The binder covered a two-part surface on a bacterial cupin domain-containing protein: an N-terminal stretch rich in prolines and basic residues, and the adjoining strands of the cupin fold. The starting design, an 84-residue minibinder, laid its acidic N-terminal loop against the strands and its first helix along the proline-rich stretch.

Target sequence: MPEKEKPESRTNRPIAVPATSVPPRKKKTAYPPPFASRVEGREKRKLGDFFGLKNFGVNLTRLAPGASSALRHAHSVQDEWIYVLEGNPTLVTDEGETLLSPGMCAGFRGGDGNAHHLVNKTEQTVAYIEVGDRSPGDEASYPDDDLVARLVDGRWEFFHKDGRPYGEG

Starting binder sequence: GNDLDDEDLTEEERIELYREAYEGEADILLEEALALARTDAQREEAEYLHDITYLAARNAEGGNFAFFEYYRDELQDFIAELRQ

Co-folded model of the target and the binder:
């Protein structure tokens, strides 16, 4: 079969798809035990990665009733942004709780120290778009948990707050 | 963290993601067509166009989705006619 005339890197990529047709990520979380269960009921479709985007991540994320988007955290470098599509998640920050509705958005500048996450306290599914950059040298802090994360070569590594790594320790 | 880090996918894994997304798109288009259809004949046509579109995605080999793209266009045209 003759090859197409287009550059190899573009031959098989879809131009556009319905976001909900992108399958959910198989790996549920990067969090180490015991934190992995803290995001049960969260489902992510990695839309940015589907198209091969490298400089930032874009996810369509769904939260079942009771689920959280993440452990409450703040990034030292990377910006993060969300846009609510469906349902009424509660945004939890250092200042308290804010109930969100479809069409609302929120942003968190890297280094601002305002630890945040979303919690679905309702009996309806929540869906939202999340965007985050991939700037190197980032750390994530977790005020409510014995956890710190460092971004090393594109992968999150996890430690106790005293610096011991999670894992076989 | 947010799990926004880059994923390192093989070419075959990317093709499987594309196939699954296209199968899902065919299902979404069927739902839209059935919501618009007013007659049994229109519902039968929606199901037929869905089936060939879905199977074109499922049976695509080597990342060649040209048959899917062709049948998706026909299904989308049918939906546009239903909206008139």
């Amino acid at each position: 079969m003759p090859e197409k005339e287009k550059p190899e890197s573009r031959t098989n990529r879809p131009i556009a798809v319905p976001a909900t047709s992108v399958p959910p990520r198989k790996k549920k979380t990067a969090y180490p035990p015991p934190f992995a269960s803290r995001v049960e009921g969260r489902e992510k479709r990695k839309l940015g990665d589907f198209f091969g985007l490298k400089n930032f991540g874009v996810n369509l994320t769904r939260l079942a009733p009771g689920a959280s988007s993440a452990l409450r955290h703040a990034h030292s470098v990377q910006d993060e942004w969300i846009y609510v599509l469906e349902g009424n998640p509660t945004l939890v920050t250092d200042e308290g709780e804010t109930l969100l509705s479809p069409g609302m958005c929120a942003g968190f500048r890297g280094g601002d120290g305002n630890a945040h996450h979303l919690v679905n306290k309702t009996e309806q599914t929540v869906a939202y778009i999340e965007v985050g950059d991939r700037s190197p040298g980032d750390e994530a802090s977790y005020p409510d948990d014995d956890l710190v994360a460092r971004l090393v070569d594109g992968r999150w590594e996890f430690f106790h707050k005293d610096g011991r790594p999670y894992g076989e320790g | 963290g947010n799990d926004l880090d880059d994923e390192d996918l093989t070419e075959e894994e990317r093709i499987e993601l594309y196939r699954e997304a296209y199968e899902g798109e065919a299902d979404i288009l069927l739902e839209e067509a059935l919501a618009l259809a007013r007659t049994d004949a229109q519902r039968e046509e929606a199901e037929y166009l869905h089936d060939i579109t879905y199977l074109a995605a499922r049976n695509a080999e080597g990342g060649n989705f040209a048959f899917f793209e062709y049948y998706r266009d026909e299904l989308q045209d049918f939906i546009a006619e239903l909206r008139q």

All structures were modelled, and every effect on binding described here came from calculation rather than from the bench. Each variant was built on the current lead and compared with it. Mutations always refer to the binder, and the residues they contact belong to the target unless stated otherwise.

The first variant, D5F, replaced a loop aspartate that lay against Trp156 and hydrogen-bonded through its backbone to Lys46. It was predicted to be strongly deleterious. The complex could not be modelled reliably, so the cause remained unclear.

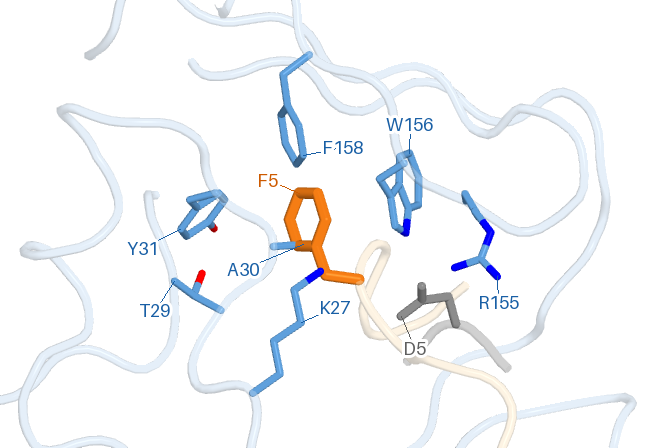
D5F overlaid on the earlier pose near target Tyr31, Arg155 and Trp156, with the old side chain gray, the new one orange and target residues blue. The close-ups each come from a single predicted structure, whose polar contacts are dashed; only those that persist from model to model count as bonds in the text.

L4D changed the preceding leucine, which rested on Glu130 and Gly132 and made a backbone hydrogen bond to Arg134. The predicted effect was severely deleterious, and no dependable binding mode emerged. In this loop, a carboxylate may have had no partner to offset nearby Glu130.

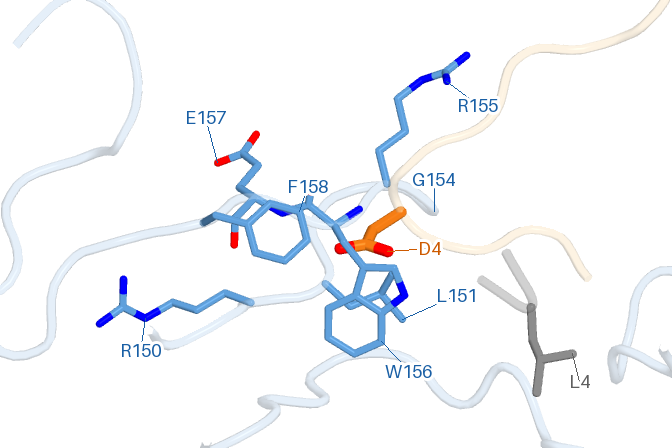
L4D overlaid on the earlier pose, with target Arg150, Arg155 and Trp156.

D3E, L17T and E20D were tested together. The binder's Asp3 formed salt bridges with Arg25 and Arg42, while in its first helix Leu17 touched Pro23 and Phe50, and Glu20 touched Pro23. The set was predicted to be highly deleterious and left the binder's position uncertain. Altered salt-bridge geometry or thinner helix packing could each have contributed.

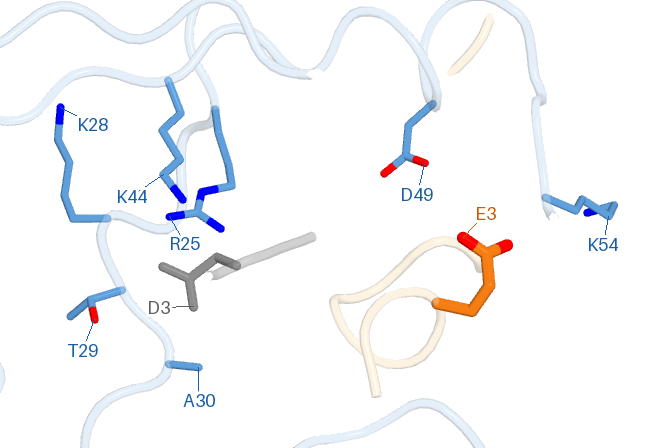
D3E overlaid on the earlier pose, with target Arg25, Thr29 and Ala30.

Another variant combined D3F with R14E and Y18F. Besides the salt bridges of binder Asp3, this involved Arg14, which hydrogen-bonded to the backbone of Asp49 and Phe50, and Tyr18, which lay on Arg13, Pro14 and Phe50. The combination was predicted to be strongly deleterious, with no trustworthy model. Phenylalanine cannot pair with arginines and glutamate cannot donate to backbone carbonyls, but neither loss was tested alone.

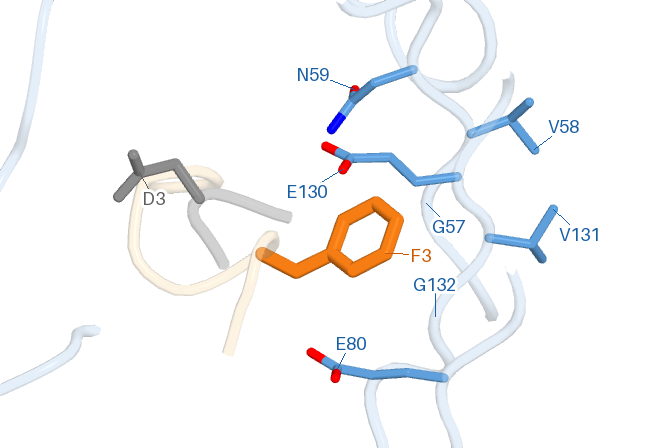
D3F, with target Asn59, Glu80 and Glu130.

I28V shortened a first-helix side chain that contacted Pro18. It was predicted to be deleterious, though less so than the preceding variants. The placement was again unreliable, so lost nonpolar contact was only a possible explanation.

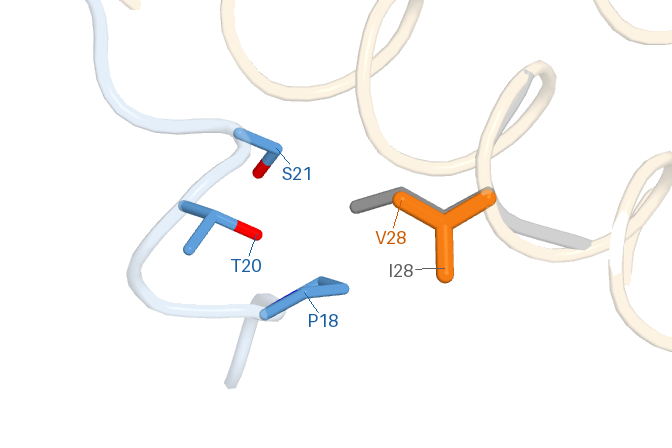
I28V overlaid on the earlier pose, with target Pro18, Thr20 and Ser21.

L4R and R72M altered the leucine on Glu130 and Gly132 and a third-helix arginine that grazed Ala16. The pair was predicted to be severely deleterious, and no convincing complex was obtained. Position 4 seemed the likelier cause because it was more involved in the interface.

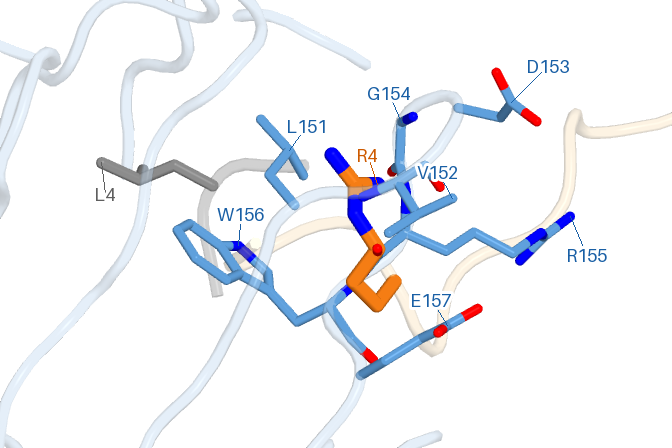
L4R overlaid on the earlier pose, with target Asp153, Arg155 and Trp156.

E7L and I28M replaced a loop glutamate lying against Lys46 and the isoleucine on Pro18. Together they were predicted to be highly deleterious, without a well-defined binding mode. Removing an acid from beside a lysine may have mattered, but the two effects could not be separated.

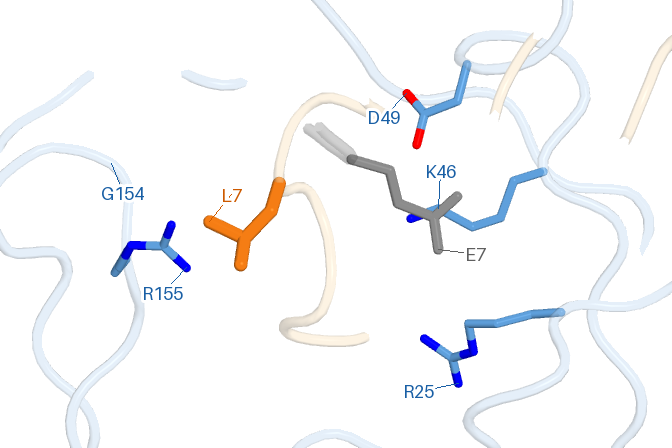
E7L, with target Arg25, Lys46 and Arg155.

The next variant brought back D5F alongside N2P and L9Y. In the starting binder, Asn2 hydrogen-bonded to His75, Asp5 contacted Lys46 and Trp156, and Leu9 had no consistent partner. This trio was predicted to be beneficial and became the current lead. Its Pro2 nestled among His75, Ala140, Tyr142, Ala149, Trp156 and Phe158, its Phe5 lay on Gly57, Asn59 and Gly132, and its Tyr9 met Lys46 and Asp49. Binder Gly1 gained a backbone hydrogen bond to Glu80 and binder Asp3 gained bonds to Arg25 and Thr29, while binder Asp6 lost its salt bridge with Arg134. A rigid proline suits an aromatic pocket, and glycines leave room for a ring to lie on a strand. Since D5F alone had been unfavorable, the phenylalanine apparently needed one or both companions to reseat the loop.

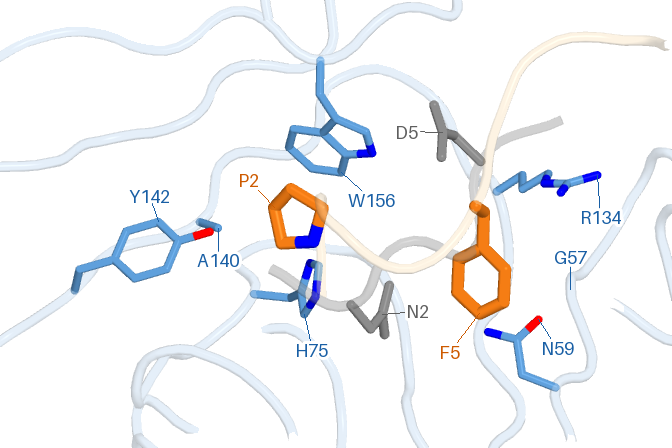
N2P and D5F, with the old binder overlaid on the new pose and target Gly57, Asn59, His75, Tyr142 and Trp156 drawn.

L4D was then tried in this background, where the leucine touched Glu130 and hydrogen-bonded through its backbone to Asn59. This time it was predicted to be beneficial, and it was carried forward. The aspartate kept both contacts and added a salt bridge with Lys44, despite lying near acidic Glu80 and Glu130. The rearranged loop probably brought the lysine within reach, which would explain why the same mutation gave opposite outcomes.

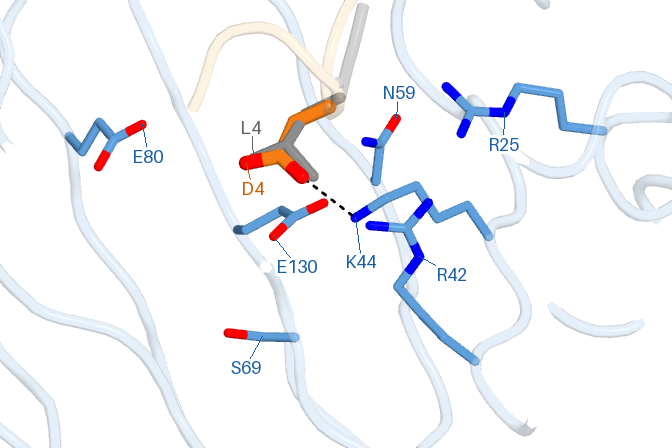
L4D, with target Lys44, Asn59, Glu80 and Glu130.

E25Y and F67W changed a first-helix glutamate on Pro18 and a third-helix phenylalanine on Lys6. The prediction for the pair was beneficial, and both joined the current lead. The tyrosine covered Val17 as well as Pro18, and the tryptophan spanned Glu5, Lys6 and Pro7. Broad rings plausibly covered more of the target's extended N-terminus, although the gain could not be assigned to either alone.

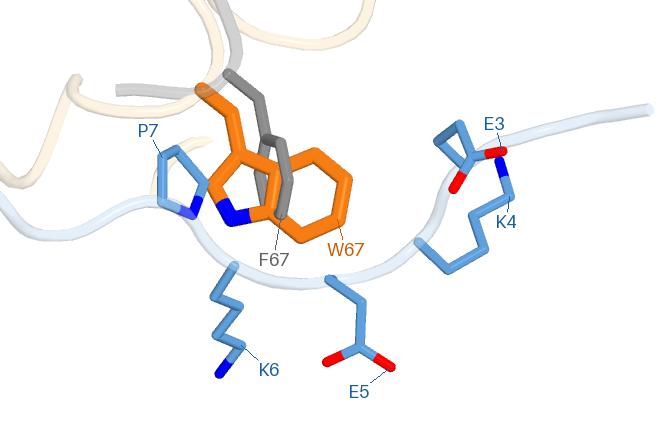
F67W, with target Glu5, Lys6 and Pro7.

G1M was paired with R14N. The terminal glycine made backbone hydrogen bonds to His73, His75 and Glu80, and the arginine bonded to the backbone of Asp49. This variant was predicted to be deleterious. The methionine lay against Glu80, Glu130 and Gly132 but lost the His73 bond, and the asparagine made no lasting contact. Binder Asp4 also left Asn59 and Glu130, suggesting that the added bulk had displaced the loop, though the lost arginine bond could have mattered too.

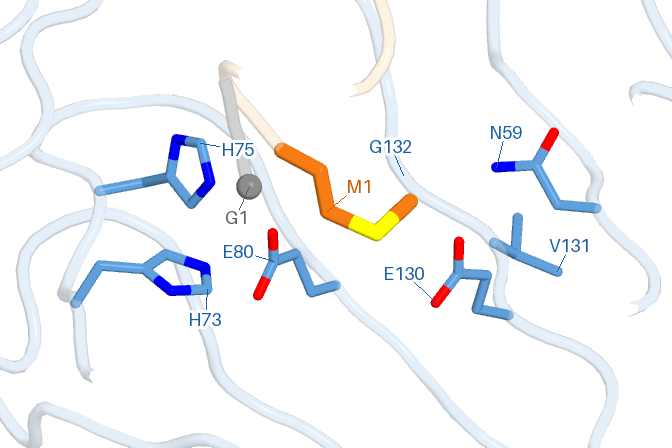
G1M, with target His73, His75, Glu80 and Glu130.

Y25L, on its own, replaced the tyrosine over Val17 and Pro18. A strongly deleterious effect was predicted. The leucine reached only Pro18, and binder Trp67 lost touch with Glu5. Hydrophobicity alone was evidently not enough, and the ring's reach to Val17, which glutamate had also lacked, probably mattered.

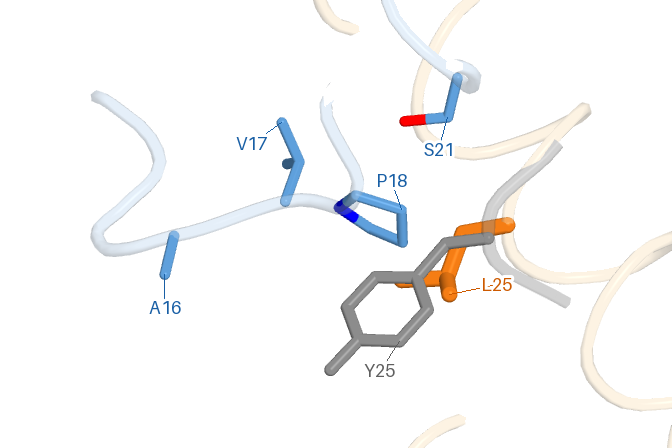
Y25L, with target Val17, Pro18 and Ser21.

F5L, L17Y and F65L came as a set. In the current lead, Phe5 lay across the strands at Gly57 to Asn59 and Glu130 to Gly132, Leu17 touched Pro23 and Phe50, and Phe65 only brushed Asn12. The set was predicted to be severely deleterious. The binder's new Leu5 left the strands for Arg25, Lys27 and Ala30, whereas its Tyr17 kept the old contacts and added Val22, and its Leu65 stayed peripheral. Vacating the strand surface was the likeliest cause, although F5L was not isolated.

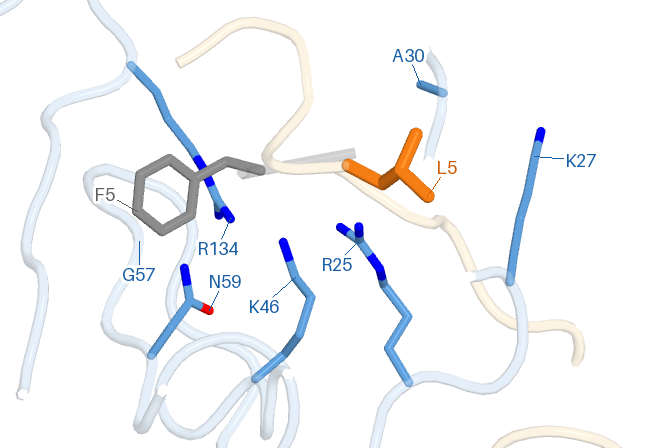
F5L, with target Arg25, Lys27, Ala30, Gly57 and Asn59.

Y71N altered a third-helix tyrosine with no persistent target contact. It was predicted to be neutral and was not kept. The asparagine also stayed off the target, consistent with a position outside the interface, though binder Trp67 lost its contact with Glu5.

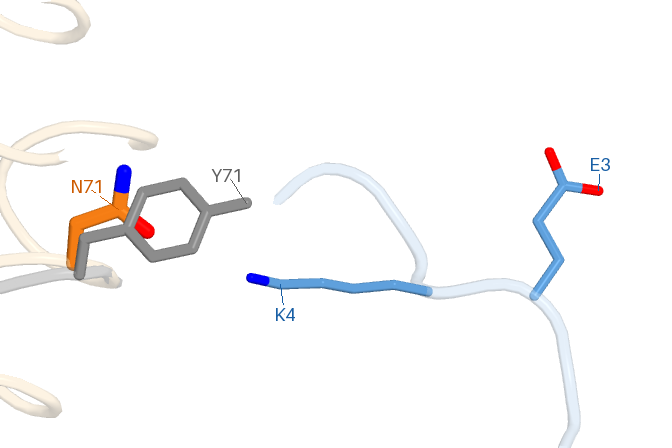
Y71N, with target Glu3 and Lys4.

F5H and Y9L replaced the phenylalanine on the strands and the tyrosine against Lys46 and Asp49. They were predicted to be deleterious. The histidine moved to Asp49 and Arg134, and the leucine only skimmed Arg25. At the loop's tip, binder Gly1 lost its bonds to His73 and Glu80, and binder Pro2 left His75. A smaller, polar ring may have been unable to hold the strand site, but the missing tyrosine could equally have loosened the loop.

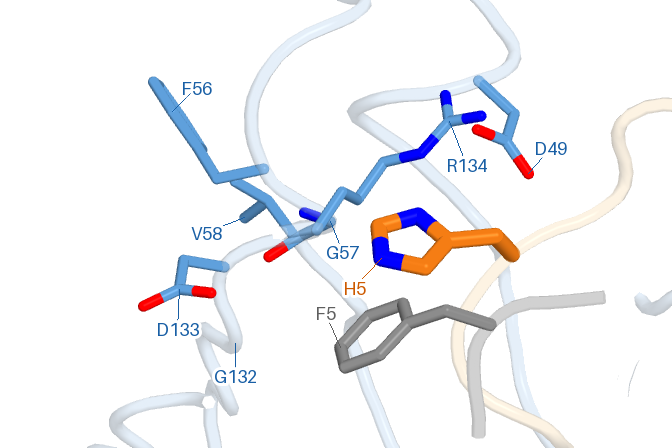
F5H, with target Asp49, Gly57, Gly132 and Arg134.

E69D shortened a third-helix glutamate that made glancing contact with Thr11. The predicted effect was neutral, and the current lead was unchanged. The aspartate no longer reached the target and binder Ala66 slipped off Ser9, suggesting that these edge contacts contributed little.

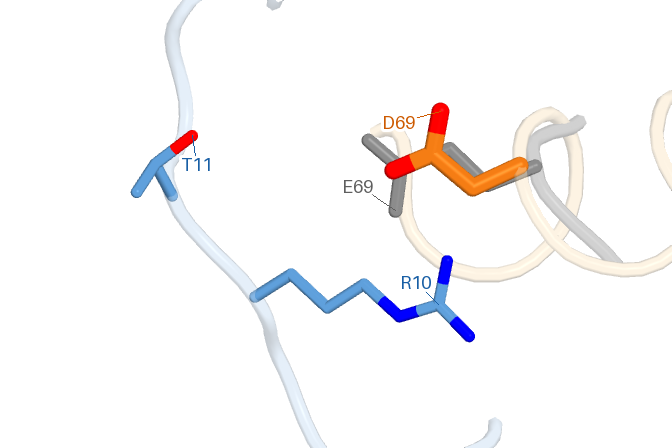
E69D, with target Arg10 and Thr11.

D4P was combined with E69D, replacing the aspartate that paired with Lys44 and bonded to Asn59, along with the glutamate near Thr11. This variant was predicted to be strongly deleterious. The proline made only faint contact with Arg25 and Lys46, binder Phe5 lost Val58 and Gly132, and binder Asp6 lost a salt bridge with Lys46. Because E69D alone had been neutral, D4P was probably responsible. Proline has neither a charge nor a backbone NH, and it restricts the loop's shape.

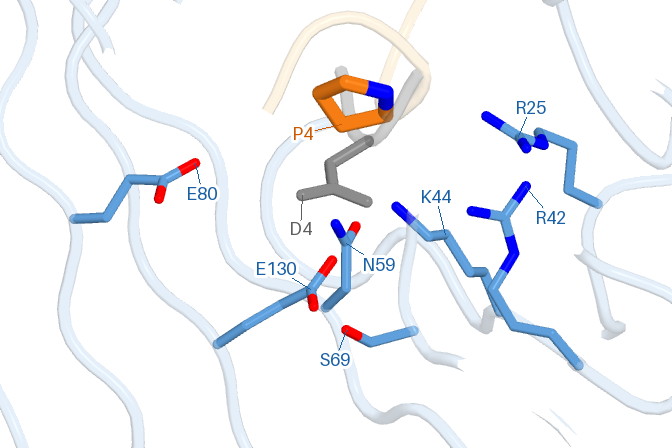
D4P, with target Arg25, Lys44, Asn59 and Glu130.

The best design overall carried N2P, L4D, D5F, L9Y, E25Y and F67W. It was predicted to be far better than the start, and its interface was modelled with confidence.

Final binder sequence: GPDDFDEDYTEEERIELYREAYEGYADILLEEALALARTDAQREEAEYLHDITYLAARNAEGGNFAWFEYYRDELQDFIAELRQ

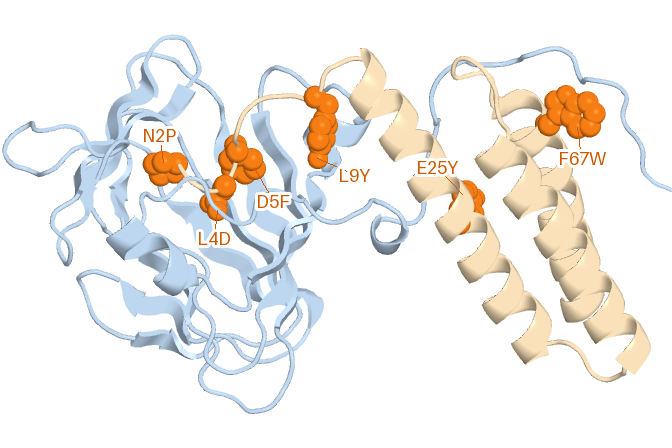
The final complex, with the target pale blue, the binder pale orange and side chains that differ from the start shown as orange spheres.

For this target, the predictions favored a binder whose N-terminal loop fitted as a unit. That meant Gly1 by the target's histidines, Pro2 in the pocket lined by Tyr142, Trp156 and Phe158, and Asp3 paired with Arg25 and Arg42. It continued with Asp4 at Lys44, Phe5 over the strand glycines, and Tyr9 against Lys46 and Asp49. Asp4 and Phe5 were favored only in the remodelled loop.

Along the binder's helices, the preferred design kept Arg14 on the target's backbone, Leu17 and Tyr18 around Phe50, and Ile28 on Pro18. It placed large aromatics at position 25, over Val17 and Pro18, and at position 67, over Glu5 to Pro7, while positions 69 and 71 tolerated the changes tried. The predictions argued against proline at position 4 and smaller side chains at 25 and 28. Less directly, because these came with other mutations, they also disfavored bulk at position 1, replacing Asp3, and leucine or histidine at position 5.